Designing a nanobody against a YokE-like PH domain

A surface that mixes hydrophobic side chains, acidic groups and exposed backbone poses a chemical problem: a binder must cover the greasy parts while replacing the water it strips from the polar ones. Here that surface belongs to a YokE-like PH domain-containing protein from Actinomycetes, and the binder is a nanobody. All structures and binding outcomes below are computed, not measured.

Target sequence: MGVPGIPPYEVFATDTTLLCFDGRVLEVFGFNDTHRYHVRQEPRLEFDSGRRPRMSIVTGRDYRHTFSYDPHRLDGLRALADLLARSRPEPPSL

Starting nanobody: EVQLVESGGGVVQPGGSLRLSCAASGFTSSSPFDYWYRQAAGIERELIASIIYRNRIRYVDSVKGRFTISRDNSENTMYLQMNSLRAEDTGLYYCAKLDPSSSSGVVDRYSFKYWGQGTLVTVSS

Modelled complex:
Amino acid sequence: MGVPGIPPYEVFATDTTLLCFDGRVLEVFGFNDTHRYHVRQEPRLEFDSGRRPRMSIVTGRDYRHTFSYDPHRLDGLRALADLLARSRPEPPSL
Amino acid sequence: EVQLVESGGGVVQPGGSLRLSCAASGFTSSSPFDYWYRQAAGIERELIASIIYRNRIRYVDSVKGRFTISRDNSENTMYLQMNSLRAEDTGLYYCAKLDPSSSSGVVDRYSFKYWGQGTLVTVSS
């Protein structure tokens, strides 16, 4: 398990994909692209296991950005997921 | 043998400039993950700037607008241009390269196999 809860937090999904969170913005650096998500978009991570493990950045109802991850790095990636969840703005009371 | 050598440190007055270099040797391929850290007295090393992939650059807030990182891959050399220096910038400056295949994937000051000896920057009146 990585060290949760202290931005800036950086973790590789694969040798060529790096996720960085500075407390306000999650950046995903892929081989040829970069994606940014502010905490107000409430990004969350989802993980699929299988023959080719994949993970997704999910925001809102319909946005999904999916890419590969190495299974041996899952603990560090889950620590990022936990950090993102703790960094969300509090929802309005209902 | 893999080596990182920092140079360019020195003594300057507040508001001055310095250009640091980090020369890498013994690497057989260009690693796209290059970092500058600094260490003030009594404090753990802290990340200040990184340049990853082709030219993806990040800075911590305390140096944004004053420091510029760059890299010359043909020379295996990374640079840190430091302008508008302040007393709080005093410390040892280290470069580091990351090998992502040898870690759990998490990047921190303990993830680096190779560090230089550091170059001292002193900002004083």
């Amino acid at each position: 398990m990585g060290v949760p809860g202290i931005p800036p937090y950086e973790v590789f999904a694969t040798d060529t994909t790096l996720l960085c969170f500075d407390g306000r913005v999650l950046e995903v650096f892929g081989f040829n692209d970069t994606h940014r998500y502010h905490v107000r978009q409430e990004p969350r991570l989802e993980f699929d296991s299988g023959r080719r493990p994949r993970m997704s950045i999910v925001t809102g109802r319909d946005y999904r950005h999916t890419f590969s991850y190495d299974p041996h790095r899952l603990d560090g990636l889950r620590a990022l997921a936990d950090l993102l969840a703790r960094s969300r703005p509090e929802p309005p009371s209902l | 043998e893999v080596q990182l050598v920092e140079s360019g440190g020195g003594v300057v007055q507040p508001g001055g400039s310095l250009r640091l270099s980090c020369a890498a040797s013994g690497f057989t391929s260009s690693s796209p993950f290059d970092y500058w850290y600094r260490q003030a007295a009594g404090i753990e090393r802290e990340l200040i700037a990184s340049i990853i992939y082709r030219n993806r650059i990040r800075y911590v807030d305390s140096v944004k607008g004053r420091f510029t990182i760059s890299r010359d891959n043909s020379e295996n050399t990374m640079y840190l241009q430091m302008n508008s220096l302040r007393a709080e910038d005093t410390g040892l400056y280290y470069c580091a390269k990351l090998d992502p295949s040898s870690s759990s994937g998490v990047v921190d000051r303990y993830s680096f196999k190779y560090w230089g000896q550091g170059t001292l920057v002193t900002v004083s009146s």

Numbering is sequential along each chain, and residues belong to the nanobody unless marked as the target's. Initially, F33 in CDR1 and L98, P100 and V107 in CDR3 surround target F12. G105 and V107 pair with the backbone of target F12 and E10, while CDR2 covers target F29 and forms salt bridges to target E10 and E27. Each trial modifies the working design, the best one so far.

Trial 1 is Y53R/R58N/S101D/V107A. Y53 hydrogen-bonds to the backbone of target T16, T17 and F29, R58 pairs with target E10, S101 grazes target D15 and R73, and V107 rests on target E10 and F12. In the model, the combination seems to hurt binding and is dropped. No reliable pose emerges to show which mutation is responsible.

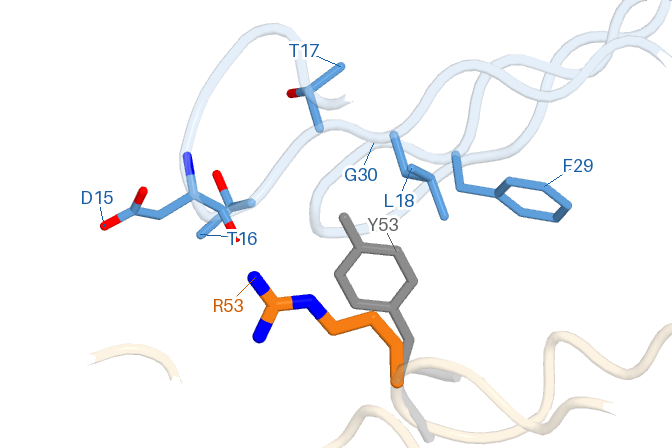
Y53R overlaid on the earlier pose near target T16, T17 and F29, with the old side chain gray, the new one orange and target residues blue. The close-ups each come from a single predicted structure, whose polar contacts are dashed; only those that persist from model to model count as bonds in the text.

Trial 2 is F33Y, at a ring lying against target F12. The predicted interface is better than that of the working design, so Y33 is kept. Tyrosine retains the packing and hydrogen-bonds to the backbone of target D15. That bond probably explains the gain, even though Y53 loses some contacts.

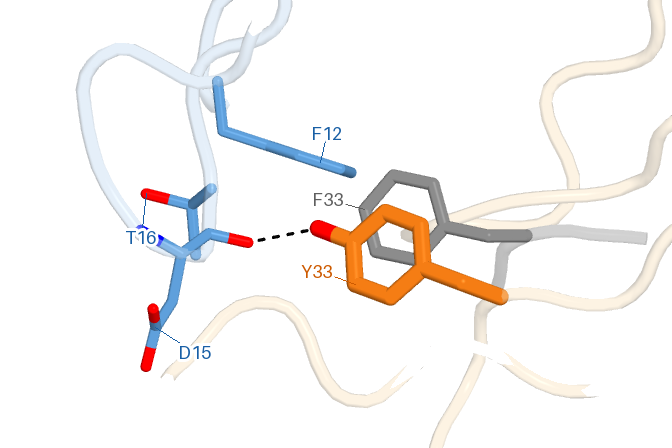
F33Y beside target F12, D15 and T16.

Trial 3 is Y53W/L98F. Y53 now touches target T16 and F31, and L98 touches target F12. Following these mutations, the modelled complex is more stable, and both carry forward. W53 spreads across target F12, T16, T17, L18, F29 and G30, hydrogen-bonding to that glycine's backbone, while F98 stays on target F12. The broad indole plausibly buries more surface, although either mutation could contribute.

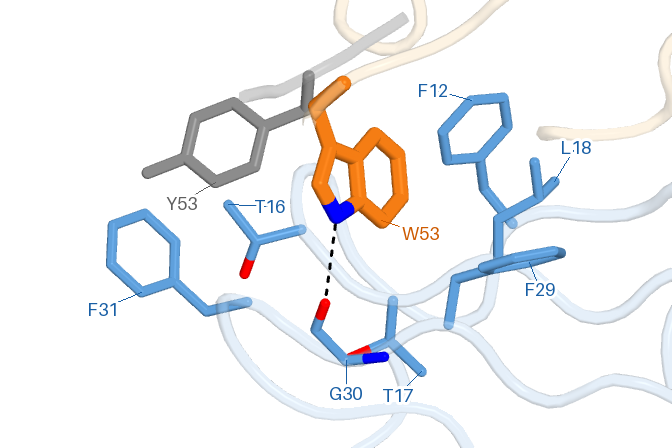
Y53W among target F12, T16, L18 and F29.

Trial 4 is S50R/S104D/D108T/F112M. S50 grazes target E10, S104 grazes target H72 and R73, D108 bonds to the backbone of target G2, and F112 has no lasting contact. Set against the working design, the variant has superior predicted binding, and all four mutations stay. R50 forms a salt bridge with target E10, and R58 gains contacts with target P8 and D22. D104 remains peripheral, and T108 and M112 make no steady contact. Better charge pairing is a likely reason.

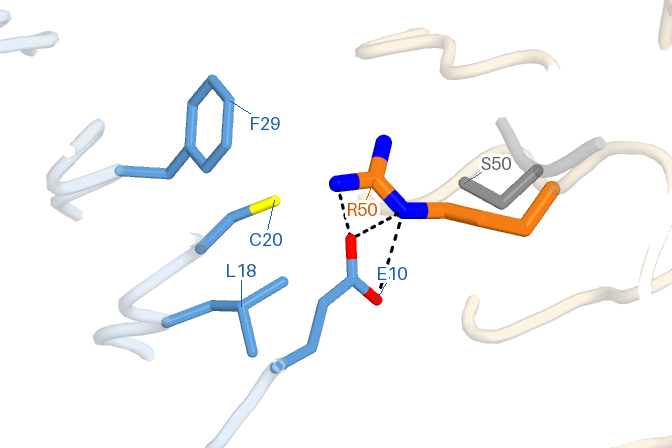
S50R near target E10, L18 and C20.

Trial 5 is R54N/S101M/D104S/G105A. The first three positions only brush the target, while G105 pairs with the backbone of target F12. With these mutations, the binder is expected to grip far worse, and they are discarded. A105 keeps the backbone bond and meets target R73, M101 meets target D15, and N54 and S104 lose touch. Crowding or restricted loop geometry is possible, but the contacts do not explain so large a loss.

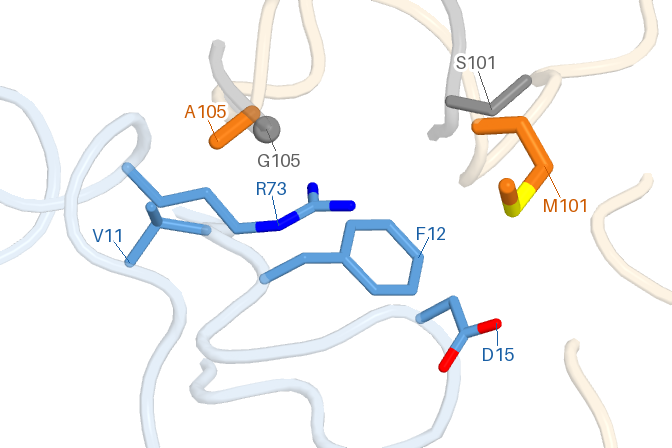
G105A and S101M near target F12, D15 and R73.

Trial 6 is S111T, at a CDR3 position without steady target contact. It is predicted to leave binding about unchanged, so S111 stays. Threonine also makes no lasting contact, presumably leaving its extra methyl group little to do.

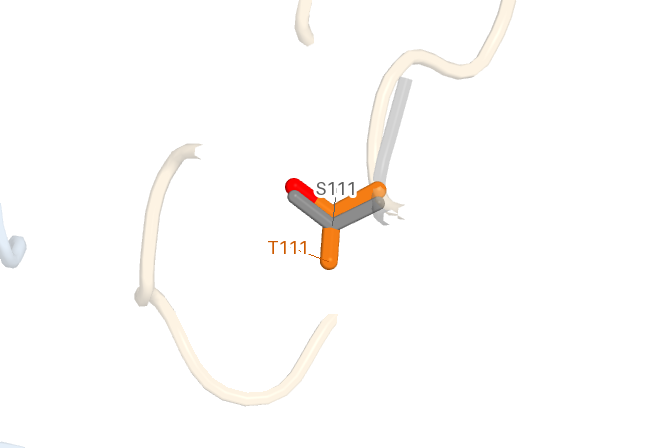
S111T, with no target residue close enough to draw.

Trial 7 is Y33F/R50S/R58N/F98L. Y33 and F98 flank target F12, R50 pairs with target E10, and R58 with target E10, D22 and E27. The set seems to hurt predicted binding severely and is rejected. Packing on target F12 survives, but F33 cannot bond to target D15, and S50 and N58 hardly reach the acids. Lost salt bridges probably contribute, despite new polar contacts from R54 and R56.

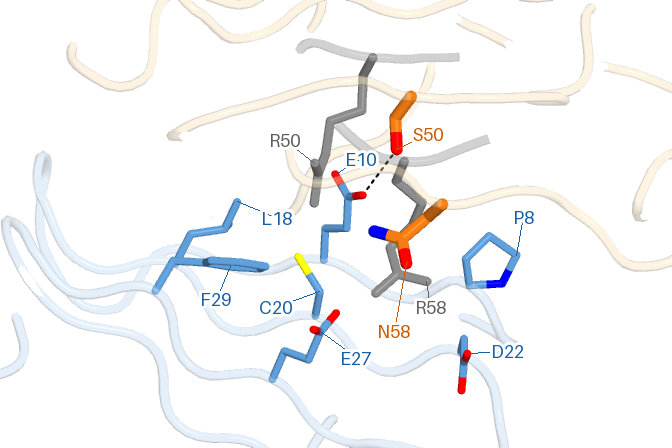
R58N and R50S facing target E10, D22 and E27.

Trial 8 is S29F/Y33F/R50S/W53F. S29 has no steady contact, Y33 bonds to target D15, R50 pairs with target E10, and W53 covers the patch around target L18. The computed interface is worse than that of the working design, which stands. F29 on the binder finds no partner, both of those polar links vanish, and F53 touches only target T16. The loss may therefore be shared among several positions.

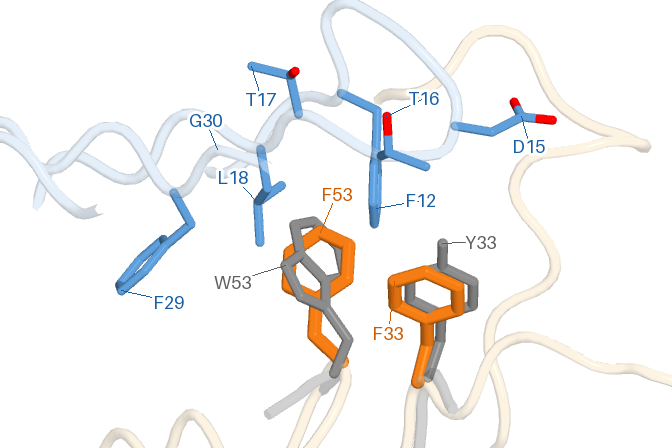
W53F and Y33F near target F12, D15 and T16.

Trial 9 is R50A/I52F/R54N/F98H. R50 pairs with target E10, I52 lies on target L18 and F29, R54 skims target F31 and N32, and F98 meets target F12. Following these mutations, the complex is predicted to be far less stable, and none is kept. The pose is uncertain, so lost charge pairing and disturbed packing are only possible explanations.

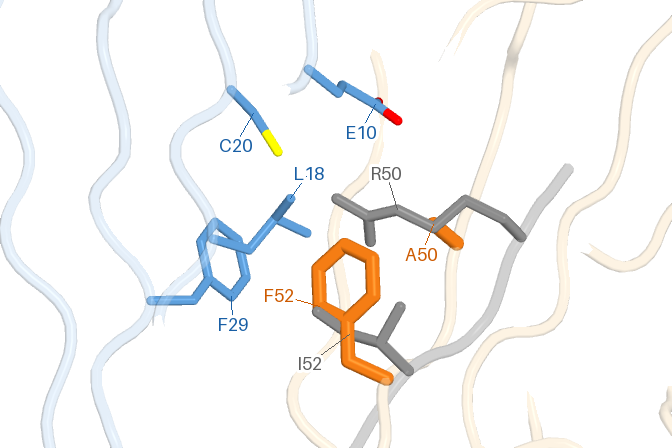
I52F and R50A near target E10, L18 and F29.

Trial 10 is W53R/R54K/R58N/V107L. W53 and V107 both touch target F12, R54 is peripheral, and R58 engages the target's acids. Against the working design, modelled binding is far inferior, and the variant is dropped. It cannot be placed confidently. Exchanging a packed indole for a charged chain while removing salt bridges is plausibly costly.

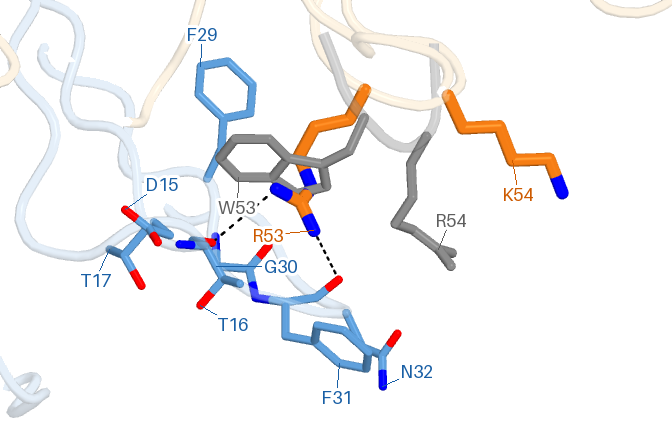
W53R and R54K near target T16, F29 and F31.

Trial 11 is R50L, changing only the arginine that joins R58 at target E10. With leucine, the binder is predicted to grip worse, so R50 stays. L50 scarcely reaches the glutamate, R58 leaves target P8, and D61 and K64 approach like charges on the target. This single mutation suggests that hydrophobic bulk cannot replace the salt bridge, consistent with the serine and alanine variants.

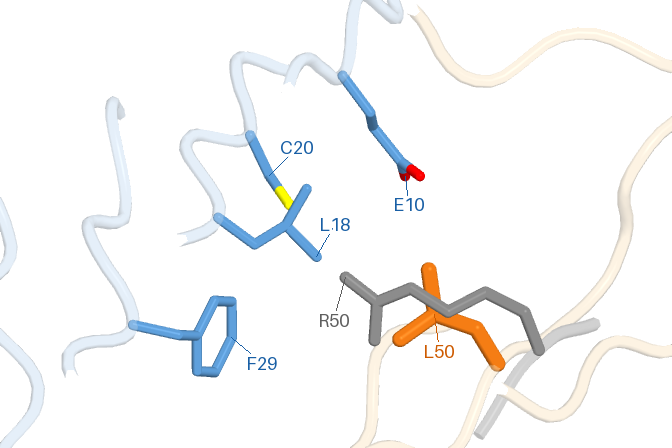
R50L beside target E10, L18 and C20.

Trial 12 is I52F, at a side chain resting on target L18 and F29. It is predicted to weaken binding and is not adopted. F52 touches the same residues, but W53, R56 and R58 lose contacts with target F29, T34 and P8, respectively. The larger ring seems to disturb its neighbours without adding anything.

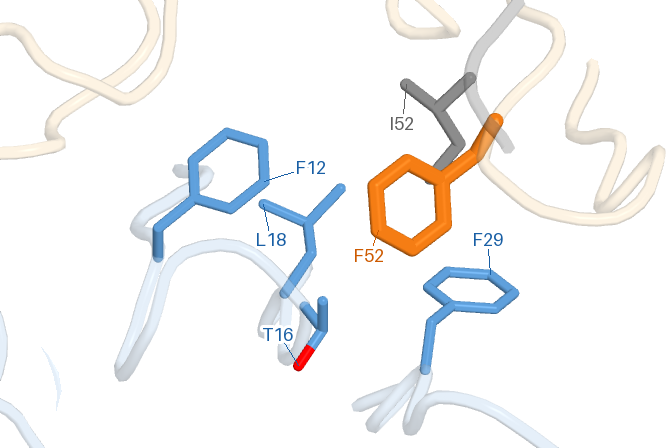
I52F against target L18 and F29.

Trial 13 is Y33F/R54Y/R58H/V107Y. Y33 bonds to target D15, R54 skims the surface, R58 pairs with the target's acids, and V107 sits on target E10 and F12. In the model, these mutations seem to hurt binding greatly, and all are dropped. No dependable pose results. Histidine, shorter than arginine and mostly neutral, may be part of the problem.

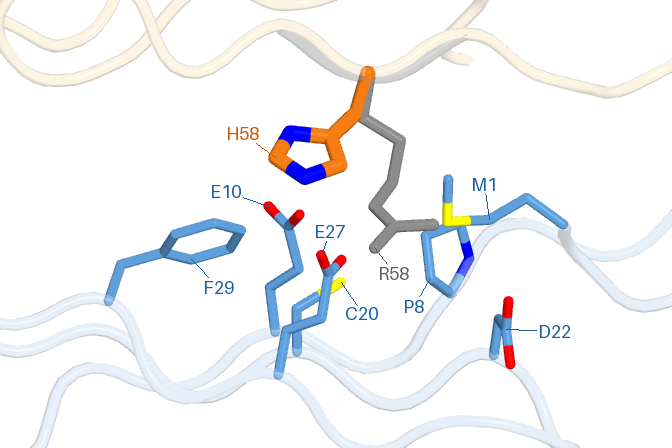
R58H overlaid on the earlier pose near target E10, D22 and E27.

Trial 14 is N55D, at a CDR2 residue with no lasting target contact. The predicted interface is better than that of the working design, and D55 carries forward. Aspartate makes no steady contact either, and R58 loses its bridge to target D22, so the contacts do not explain the gain.

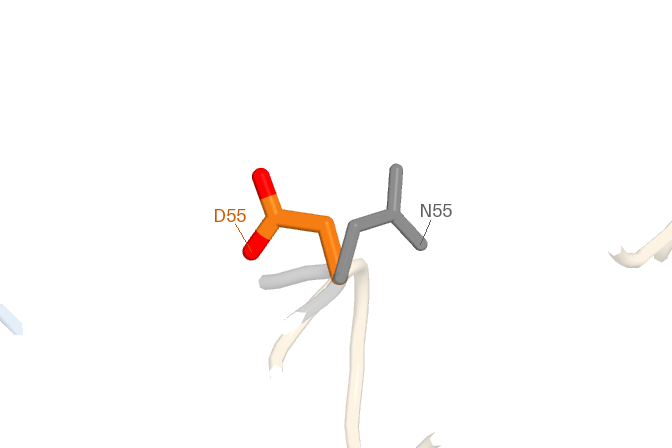
N55D, with no target residue close enough to draw.

Trial 15 is W53R/R56F/P100G/V107I. W53, P100 and V107 all touch target F12, while R56 lies on target F29 and bonds to target D33 and T34. Following these mutations, the computed complex is far less stable, and the working design stands. There is no trustworthy pose, but lost packing and a more flexible CDR3 are plausible causes.

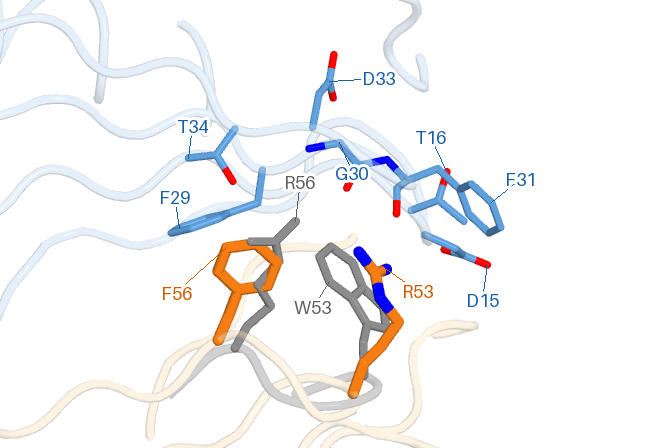
W53R and R56F overlaid on the earlier pose near target F29, D33 and T34.

Trial 16 is S30N, at a CDR1 position lacking a steady partner. Its predicted binding is about indistinguishable from that of the working design, so S30 remains. Asparagine finds no partner either, which probably accounts for the tolerance.

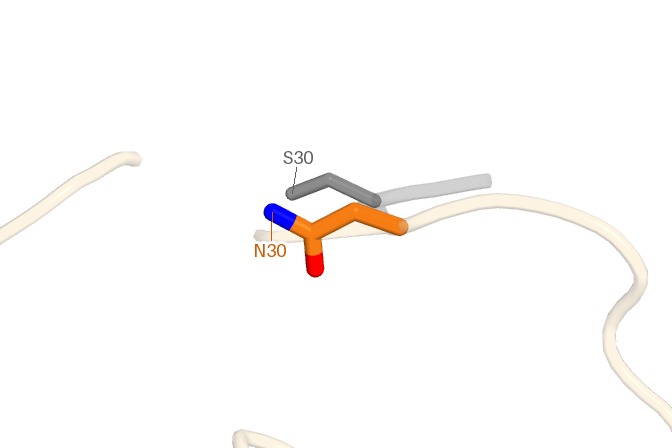
S30N, with no target residue close enough to draw.

Trial 17 is W53R/R58N/S101D/D104S. W53 covers target F12 and T16 through L18, R58 bridges target E10 and E27, and S101 and D104 brush target R73. With this set, the binder is expected to grip far worse, and it is rejected. The pose shifts: R53 bonds to target G30 and T34, N58 disengages, and P100 leaves target F12. The new hydrogen bonds apparently cannot repay the lost packing and salt bridges.

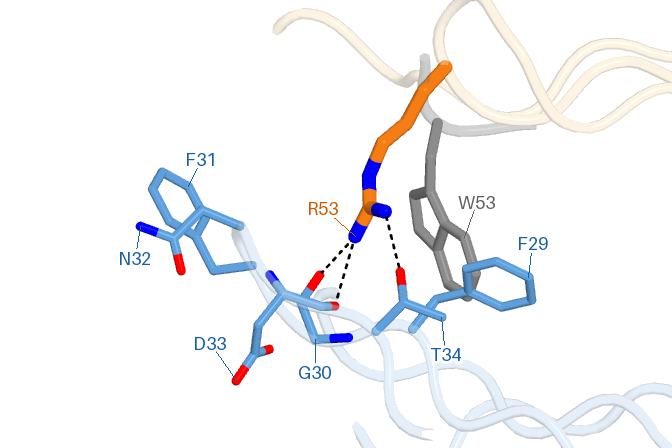
W53R near target G30 and T34, with the old binder overlaid on the new pose.

Trial 18 is W53Y/R56M/V106H/V107Y. W53 covers target L18 and its neighbours, R56 bonds to target D33 and T34, and the valines lie along target Y9 through F12. The set is predicted to weaken binding sharply and is discarded. The model settles on no clear pose. Bulky rings may fit poorly along the paired strand, but the CDR2 mutations could matter as much.

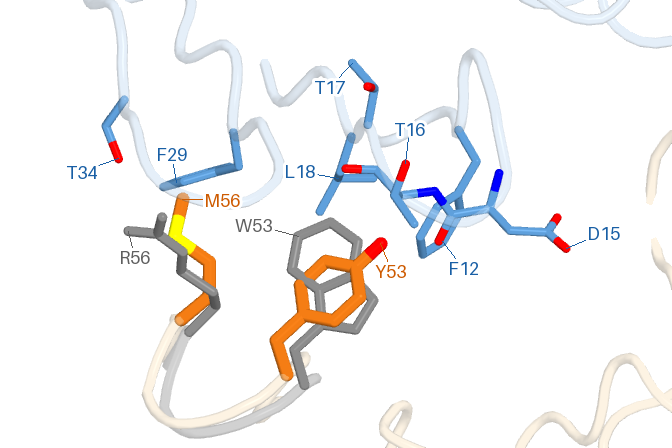
W53Y and R56M overlaid on the earlier pose near target L18, F29 and T34.

Trial 19 is Y35M/D104E. Y35 lightly touches target E10 and F12, as D104 does target H72 and R73. The pair seems to hurt modelled binding severely and is not kept. M35 loses contact, E104 stays peripheral, and the pose shifts, separating R58 from target E10 and breaking the Y33 bond to target D15. One of the original residues may support the interface indirectly.

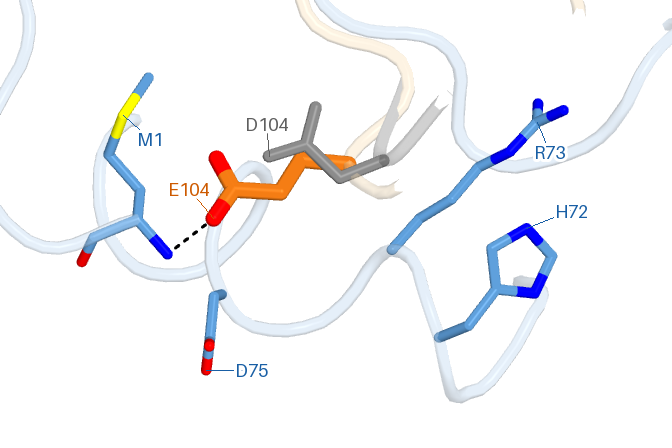
D104E near target H72, R73 and D75.

The best design overall comes from trial 14 and carries F33Y/S50R/Y53W/N55D/L98F/S104D/D108T/F112M. It is predicted to bind far better than the start, with a confidently modelled interface.

Final sequence: EVQLVESGGGVVQPGGSLRLSCAASGFTSSSPYDYWYRQAAGIERELIARIIWRDRIRYVDSVKGRFTISRDNSENTMYLQMNSLRAEDTGLYYCAKFDPSSSDGVVTRYSMKYWGQGTLVTVSS

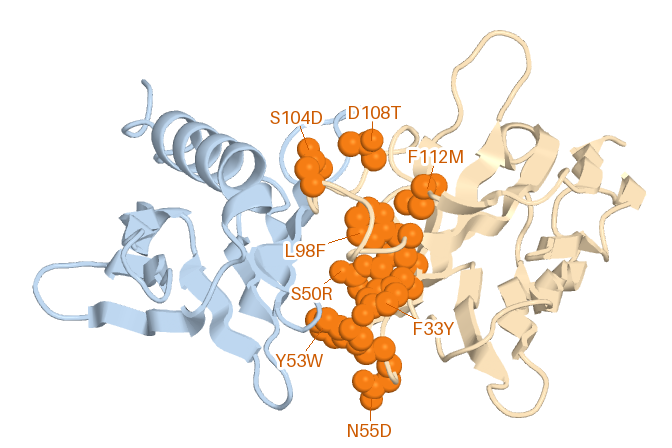
The final complex, with the target pale blue, the binder pale orange and side chains that differ from the start as orange spheres.

The predictions favor a binder that surrounds target F12 with Y33, W53, F98, P100 and V107. Position 33 benefits from a ring whose hydroxyl reaches the target backbone, and position 52 prefers isoleucine to phenylalanine. Arginines at 50 and 58 answer target E10, with R58 also reaching target E27, while R56 covers target F29 and bonds to target D33 and T34. Compact G105, V106 and V107 follow the target strand. Aspartate is favored at 55, for reasons unknown.

The predictions disfavor removing those arginines, replacing W53 with a smaller ring or a charge, and enlarging the strand-pairing residues, although among these only R50 is tested alone. Conservative mutations at 30 and 111 appear harmless, but lightly touching positions such as 35 and 104 should not be assumed free to change.